The surface we are looking at belongs to the lasso peptide biosynthesis B2 protein from Candidatus Sulfomarinibacter. It is a patch of largely hydrophobic strands, bordered by loops and helices, and a 78-residue minibinder covers it with two helices and their neighboring loops. Every structure and binding outcome here is predicted, not measured.

Here is the target: MQAKEPTTLRNQISRFNPVDIALFLSALGLARRAQRVRRVPVPEVVEDIAARGGGGRDHPVPRVELAAVRASTRWRLWFGGFDTCLIRSLVLGGLLAGRGEVMLNIGFRPGEEQPSIDGHAWVTVDGNPVGADGDLARERYTRVLTVAFLRGSGEK

And here is the starting binder: MSEEEKKKLYEDFKENLKEYVKEYGDGPVPNGFSEKEIFEIYVKIIKVYRKRGLYNREHKKRLLYYMLKFLRFILGDR

Structure prediction before any mutation:
């Protein structure tokens, strides 16, 4: 949080968006948990993240994506963690959990050097790719794994 | 892909997977996933390569290794 200047409170309020700050802090927590994908199977990480996510489900996707990207970038810069399409997608999907059918998708395409493969991860909401990683995936990758960000139906 | 071709591919897959595990240590097969599930992904990759005219039988083992390396990265195995 940046310091406030009392004489221009209206201008500072318009520059600080409490929603964006709350989304960023939530996304940071999810980015930390997403790092577990280095040693824990993806479905288990998705389950954990979905249980602790949902904070962005009522906000416009571009706003939520910005928070996810910022958090993933800051996690790498602060702690040397991974900031990949998988990490971004885990955080974005986690924030959107509860917004209908939110899925993590992992796919591939042939790489530039044969026979290599080029992998990608992205989020869909009700079957529609979302965010920059989703836009990249629209017509270029073949999906091989799909995992849902599920929240408990009881919400206890 | 014919059932006979798929059966032969599965036997090749099992041999190459065993060799991969020996070379790279415990398991490209992650917790909670089966050998069959990994094979289905492999079949899907081969079909895509064939459809694009990029499939080469001589690269079959290498393609499997690239796939396993990709899954290891995604599934958190270093």
């Amino acid at each position: 949080m940046q310091a406030k200047e009392p004489t221009t409170l209206r201008n500072q309020i318009s520059r600080f968006n409490p929603v964006d700050i709350a989304l960023f802090l939530s996304a940071l927590g999810l980015a930390r948990r997403a790092q577990r994908v280095r040693r824990v199977p993806v479905p288990e990480v998705v389950e954990d993240i979905a249980a602790r996510g949902g904070g962005g489900r009522d906000h416009p996707v571009p706003r939520v994506e910005l928070a996810a990207v910022r958090a993933s970038t800051r996690w790498r810069l602060w702690f040397g963690g991974f900031d990949t399409c998988l990490i971004r997608s885990l955080v974005l999907g986690g924030l959107l959990a509860g917004r209908g059918e939110v899925m993590l998708n992992i796919g591939f395409r042939p790489g530039e050097e044969q026979p290599s493969i080029d992998g990608h991860a992205w989020v869909t909401v009700d079957g529609n790719p979302v965010g920059a990683d989703g836009d990249l995936a629209r017509e270029r990758y073949t999906r091989v794994l799909t995992v849902a960000f599920l929240r408990g139906s009881g919400e206890k | 892909m014919s059932e006979e071709e798929k059966k032969k591919l599965y036997e090749d897959f099992k041999e190459n997977l065993k060799e991969y595990v020996k070379e790279y240590g415990d398991g490209p097969v992650p917790n909670g996933f089966s050998e069959k599930e990994i094979f289905e992904i492999y079949v899907k990759i081969i079909k895509v390569y064939r459809k694009r005219g990029l499939y080469n039988r001589e690269h079959k083992k290498r393609l499997l290794y690239y796939m396993l390396k990709f899954l290891r990265f995604i599934l958190g195995d270093r």

Each variant is built on the best design so far, the incumbent, and compared with it.

## Variant 1: Phe70→Gln

Binder Phe70, in helix 3, rests against target Ile106, Ile117 and Gly119. The Phe70→Gln variant's predicted affinity stays about level with the incumbent's, so we keep phenylalanine. Glutamine meets target Phe108, Ile117 and Asp118 and hydrogen-bonds to the Gly119 backbone, which may offset the loss of the ring.

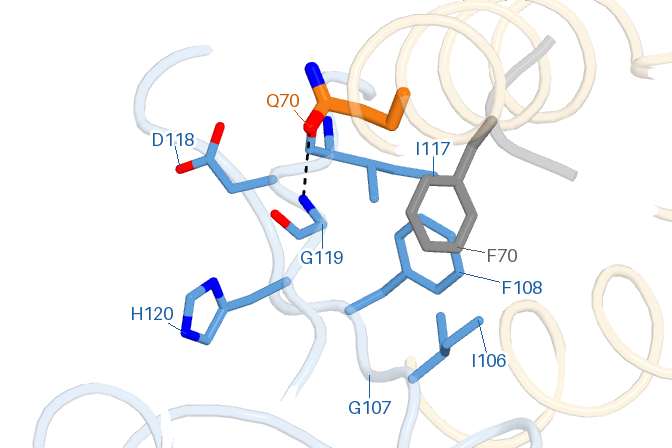
Phe70→Gln, with the old side chain gray, the new one orange, and target residues including Phe108, Ile117 and Gly119 blue. Throughout, dashed lines are the polar contacts of just the one model drawn; only those that persist from model to model count as bonds in the text.

## Variant 2: Asn31→Gln, Phe70→Tyr, Leu75→Pro

Alongside Phe70, we edit loop residue Asn31, which grazes target Pro41, and helix 3's Leu75, which touches target Val42. Given these edits, the binder is expected to bind worse. It has no reliable placement, leaving no contacts to inspect. Proline may disrupt the helix end, but we cannot separate the three edits.

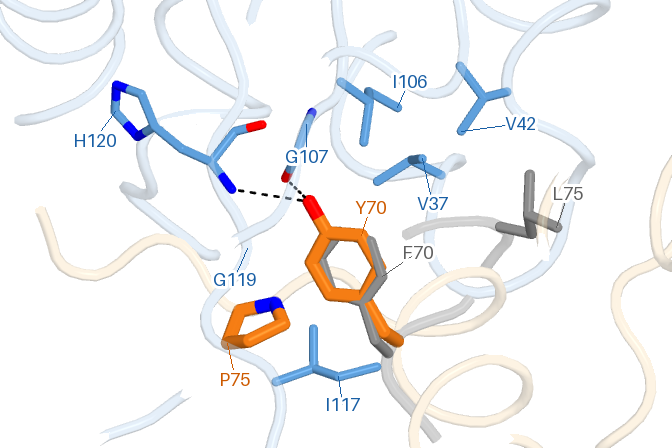
Phe70→Tyr and Leu75→Pro, with target Val37, Val42, Ile106 and Ile117.

## Variant 3: Val48→Ile, Leu54→His

Val48, in helix 2, contacts target Phe108 and Thr142, while loop residue Leu54 contacts target Pro110 and Gln114. With both edits installed, the binder is predicted to be superior, and it becomes the incumbent.

Ile48 reaches target Pro110 and keeps Thr142, while His54 finds no steady partner. Binder Asn31 and Lys44 gain hydrogen bonds to the target backbone, and helix 3 rearranges its packing. The larger isoleucine may fit better, though neither edit is tested alone.

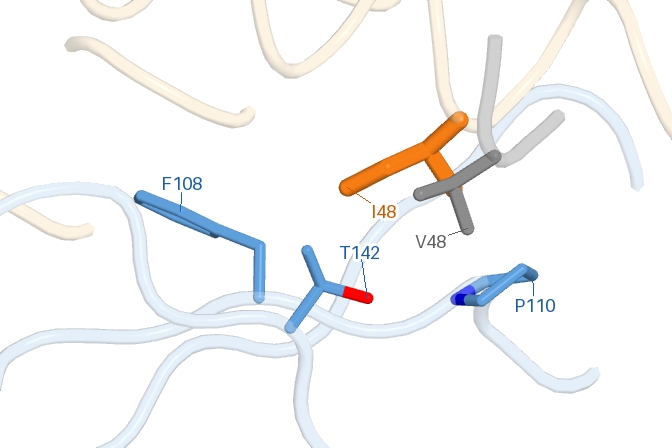
Val48→Ile, with target Phe108, Pro110 and Thr142.

## Variant 4: Ile74→Ala, Leu75→Val, Gly76→Thr

At the end of helix 3, Ile74 touches target Leu86, and its backbone hydrogen-bonds to Thr84. Binder Leu75 now meets target Val37, and Gly76, just beyond the helix, brushes target Arg38 and Phe82. Our prediction for this trio: probably a far worse binder. No dependable pose emerges. Shrinking two neighboring hydrophobic side chains may loosen this end, and threonine may restrict the loop.

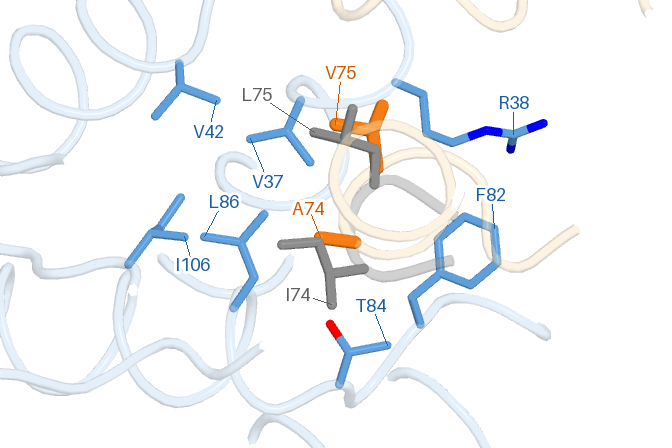
Ile74→Ala and Leu75→Val, with target Val37, Thr84 and Leu86.

## Variant 5: Met67→Phe, Ile74→Leu, Leu75→Trp

Along helix 3, Met67, Ile74 and Leu75 lie against target Phe108, Leu86 and Val37, respectively. In the modelled complex, this variant binds far less favorably than the incumbent. Its position is uncertain, so crowding by the two new aromatic side chains is only a guess.

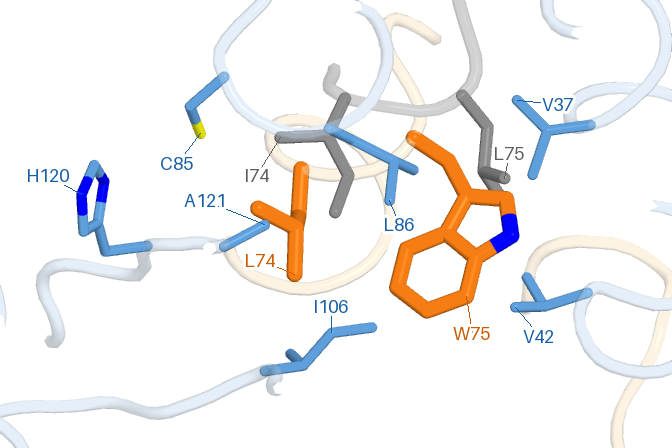
Ile74→Leu and Leu75→Trp, with target Val37, Leu86 and Ile106.

## Variant 6: Gly32→Ala, Ile45→Leu, Ile74→Leu

Loop residue Gly32 skims target Val40, Pro41 and Val42. Ile45, in helix 2, touches target Phe108 and Ile117, and Ile74 sits on target Leu86. This variant's predicted affinity rises far above the incumbent's, and all three edits carry forward.

Ala32 contacts target Val37 and forms a backbone-to-backbone hydrogen bond with Val42. Leu45 keeps the same partners, and Leu74 adds target Ile106. Binder Pro28, Asn31 and Ile41 gain packing too. Alanine may steady the loop while leucine fits the hydrophobic patch better, but the credit belongs to the set.

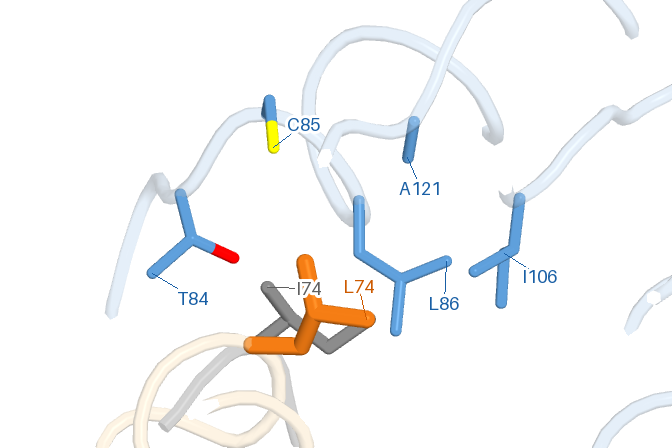
Ile74→Leu, with target Thr84, Leu86 and Ile106.

## Variant 7: Phe33→Ala

Phe33 extends from that same binder loop to target Val42, Ile106 and Leu145. If the binder is given alanine here, it is predicted to bind far worse. It no longer has a well-defined pose. Since this edit stands alone, we can reasonably infer that the ring anchors the loop among those hydrophobic residues.

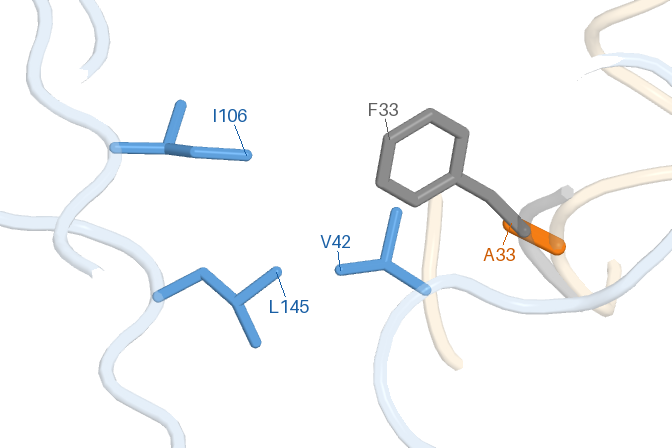
Phe33→Ala, with target Val42, Ile106 and Leu145.

## Variant 8: Ala32→Gly, Leu63→Glu

Ala32 engages target Val37 and Val42, while Leu63, in helix 3, leans on target Pro115. With these edits installed, we expect a greatly inferior binder. The complex is too uncertain to interpret. Glycine could loosen the loop, glutamate could put a charge against a nonpolar ring, or both could matter.

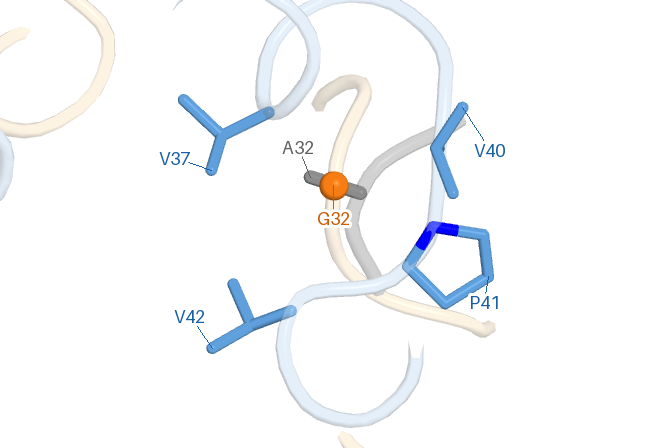
Ala32→Gly, with target Val37, Val40, Pro41 and Val42.

## Variant 9: Pro28→Glu, Arg62→Ala

Loop residue Pro28 lies against target Arg38, and helix 3's Arg62 against target Pro115. The computed verdict on this pair: probably a much worse binder. Both replacements only graze their partners, and binder Asn31 loses its hydrogen bond to the Arg38 backbone. Despite its opposite charge, glutamate forms no salt bridge with Arg38. Lost packing at either site could be responsible.

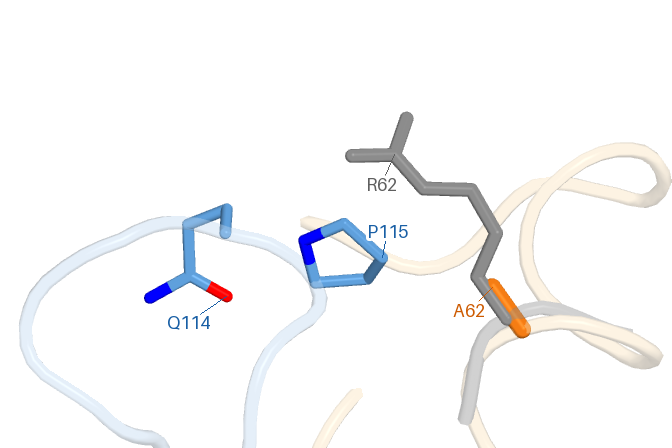
Arg62→Ala, with target Gln114 and Pro115.

## Variant 10: Leu75→Val, Asp77→Trp

Leu75 touches target Val37, and its backbone hydrogen-bonds to target Arg38, which Asp77 in the binder's tail hardly reaches. When modelled with the target, this variant binds far less favorably than the incumbent. Val75 keeps Val37 but loses the hydrogen bond, and Trp77 makes no lasting contact. The tryptophan apparently offers nothing to offset that loss.

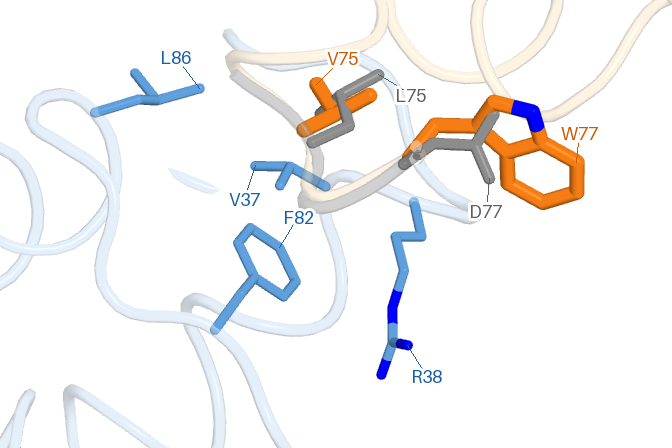
Leu75→Val and Asp77→Trp, with target Val37, Arg38 and Phe82.

## Variant 11: Pro28→Val, Phe70→Met

Pro28 rests on target Arg38, and Phe70 now covers target Phe108, Gly119 and His120. This variant's predicted affinity sinks far below the incumbent's. Val28 loses steady contact, and binder Asn31 again loses its hydrogen bond. Met70 still packs, trading target His120 for Ile117 and Asp118. The parallel with variant 9 suggests that proline organizes the loop, though neither variant isolates it.

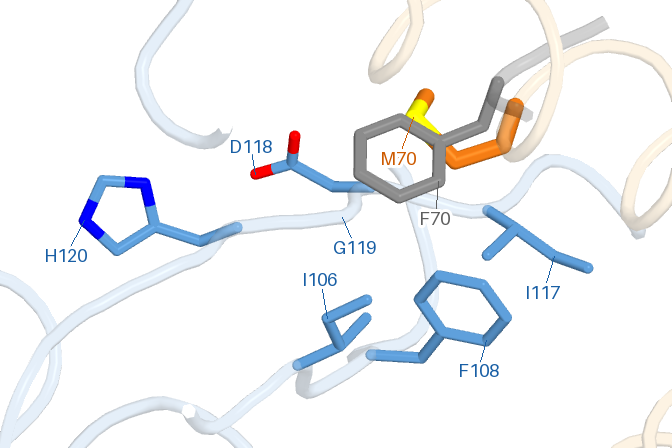
Phe70→Met, with target Phe108, Ile117, Gly119 and His120.

## Variant 12: His59→Tyr

His59, early in helix 3, touches target Pro115. Given tyrosine, the binder is predicted to bind better, and this becomes the incumbent.

Tyr59 keeps the same partner, and its larger ring may cover the proline more effectively. The new hydrogen bonds appear elsewhere: from binder Arg52 to target Thr142 and the Arg140 backbone, and from the binder's His54 backbone to target Gln114. Some of the benefit may therefore be indirect.

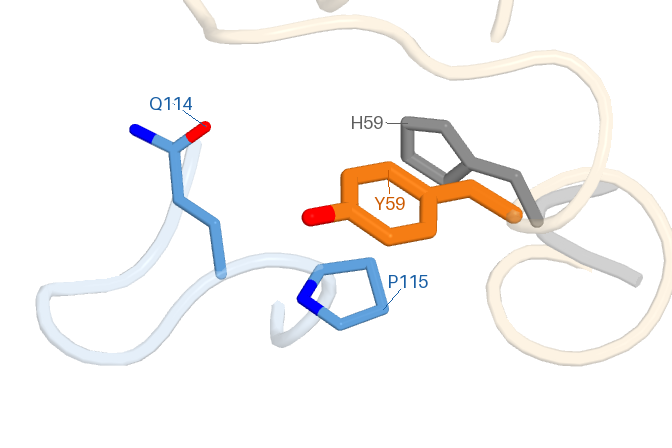
His59→Tyr, with target Gln114 and Pro115.

## Variant 13: Ile41→Met, Phe73→Tyr

Ile41, in helix 2, contacts target Phe108 and Val144, while Phe73, in helix 3, just brushes target Thr84. With both edits installed, the binder is predicted to be about equivalent, so the incumbent stays. Both replacements keep those contacts, and binder Asp77 gains a salt bridge to target Arg38. These conservative swaps seem to be tolerated.

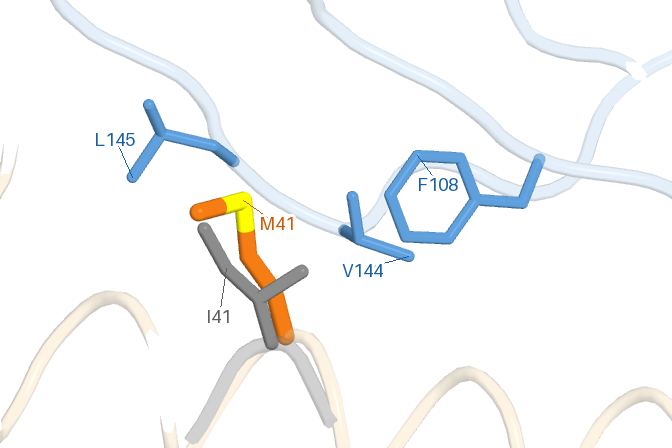
Ile41→Met, with target Phe108, Val144 and Leu145.

## Variant 14: Leu75→Val

Now we edit only Leu75, with its packing against target Val37 and its backbone hydrogen bond to Arg38. The prediction for valine: probably a far worse binder. Again the Val37 contact survives and the hydrogen bond goes; binder Ile48 also loses target Pro110. Valine is shorter and branches nearer the backbone, which may shift the helix end. This edit could account for variant 10 as well.

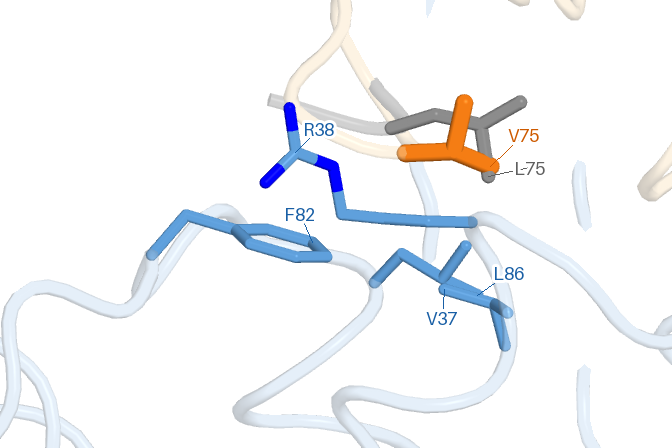
Leu75→Val, with target Val37, Arg38, Phe82 and Leu86.

## Variant 15: Ile41→Met

We return to Ile41, against target Phe108 and Val144, and edit it alone. In the computed complex, the variant binds about as favorably as the incumbent, which we retain. Met41 adds target Leu145, and the salt bridge from binder Asp77 reappears. Either hydrophobic side chain seems adequate, and extra contacts need not improve predicted binding.

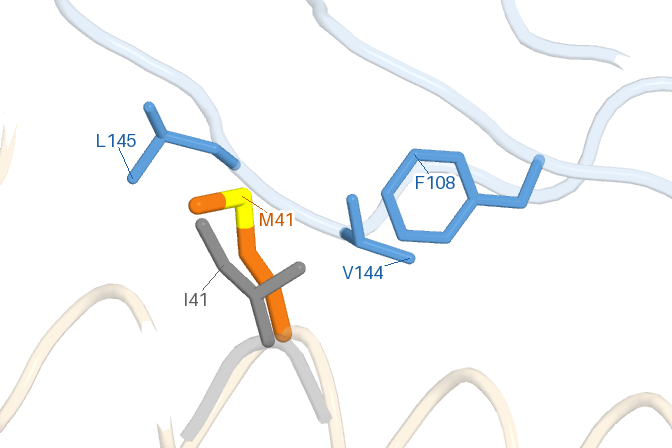
Ile41→Met beside target Phe108, Val144 and Leu145.

## Variant 16: Tyr66→Ser

Tyr66, in the middle of helix 3, spans target Pro115, Ser116 and Ile117. The serine variant's predicted affinity falls below the incumbent's. Ser66 keeps the latter two partners but loses Pro115, and binder Tyr49 trades its hydrogen bond to the Pro115 backbone for one to target Arg109's. The ring probably helps hold this target loop against the binder.

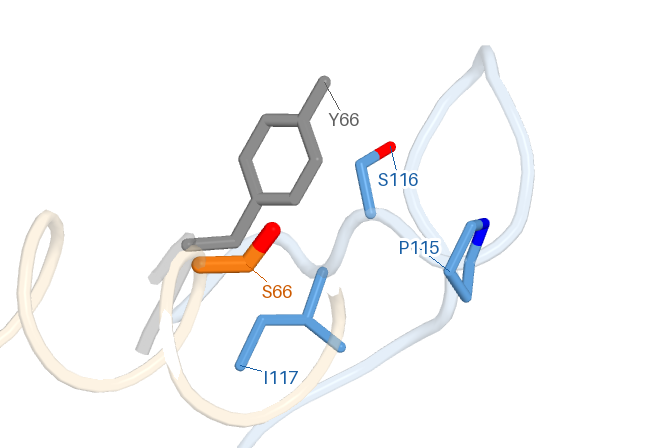
Tyr66→Ser, with target Pro115, Ser116 and Ile117.

## Variant 17: Tyr66→Ser, Phe73→Tyr

Here we edit the same Tyr66 together with Phe73, at the edge of target Thr84. If the binder receives both edits, we expect it to bind worse. Ser66 hydrogen-bonds to the target's Ile117 backbone but again misses Pro115. Tyr73 stays peripheral, and binder Arg52 loses its hydrogen bonds. The new polar contact apparently cannot replace the ring's packing.

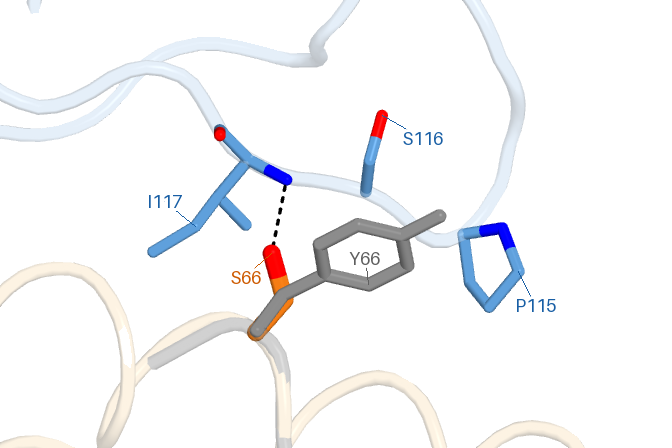
Tyr66→Ser beside target Pro115, Ser116 and Ile117.

## Variant 18: Leu74→His

Leu74 nestles against target Leu86 and Ile106, with its backbone hydrogen-bonded to Thr84. With histidine installed, the binder is predicted to be far inferior. It cannot be placed with confidence, plausibly because a rigid, polar ring suits this oily patch poorly.

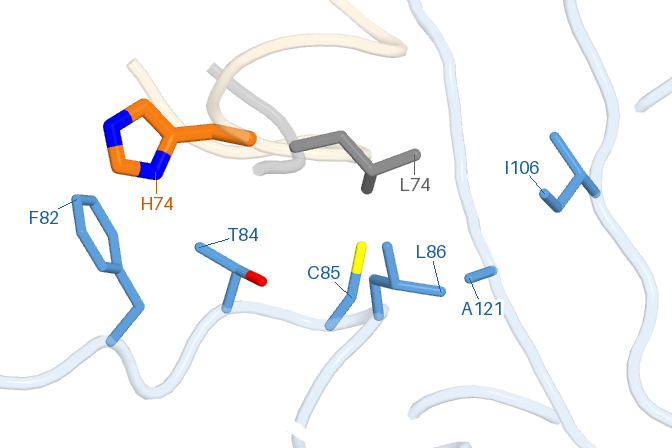
Leu74→His, with target Thr84, Leu86 and Ile106.

## Variant 19: His54→Leu, Leu75→Val

His54 touches target Gln114 and hydrogen-bonds to it through its own backbone, while Leu75 engages target Val37 and Arg38. The computed call on this pair: probably a worse binder. Leu54 contacts target Pro110 and Gln114, but the hydrogen bonds from binder positions 52, 54 and 75 disappear. The setback is smaller than with Leu75→Val alone, so Leu54's packing may partly compensate.

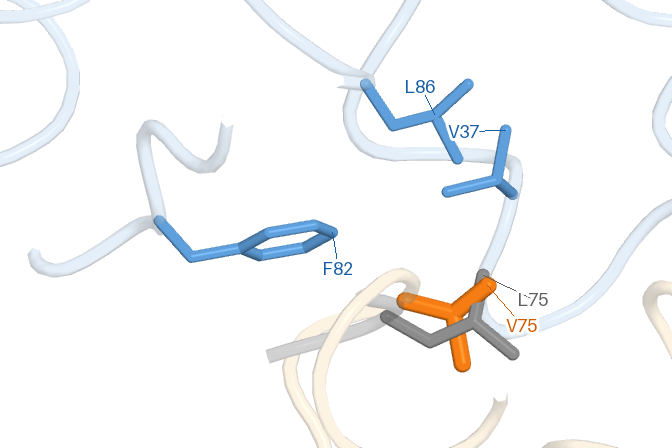
Leu75→Val, with target Val37, Phe82 and Leu86.

## What this target wants

The best design is variant 12, which carries Gly32→Ala, Ile45→Leu, Val48→Ile, Leu54→His, His59→Tyr and Ile74→Leu. It is predicted to bind far better than the starting design, and its modelled interface is confident.

Here is its sequence: MSEEEKKKLYEDFKENLKEYVKEYGDGPVPNAFSEKEIFEIYVKLIKIYRKRGHYNREYKKRLLYYMLKFLRFLLGDR

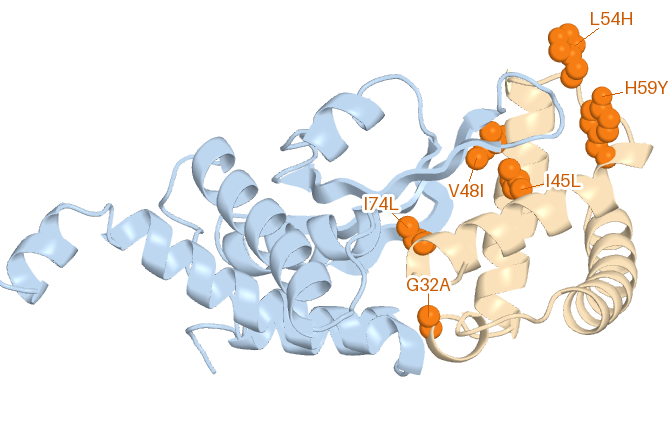
The whole final complex, with the target pale blue, the binder pale orange, and side chains that differ from the start as orange spheres.

The predictions favor hydrophobic coverage of target Val42, Leu86, Ile106 and Phe108. The clearest cases are the binder's aromatic Phe33 and its leucines at 74 and 75. Binder Ile41, Leu45, Ile48, Met67 and Phe70 surround Phe108, with some latitude: methionine is tolerated at 41, as is glutamine at 70 in the starting design.

Around target Pro115, they favor tyrosines at binder positions 59 and 66, with Tyr49, Arg62 and Leu63 alongside. Near target Arg38, they favor a binder loop that keeps Pro28 and Ala32 and hydrogen-bonds to the target backbone, although that evidence comes from combined edits.

They argue against stripping the rings from binder positions 33 and 66, putting polar histidine at 74, or shortening Leu75 to valine. At that helix end, being hydrophobic appears not to be enough, and the side chain's shape matters too.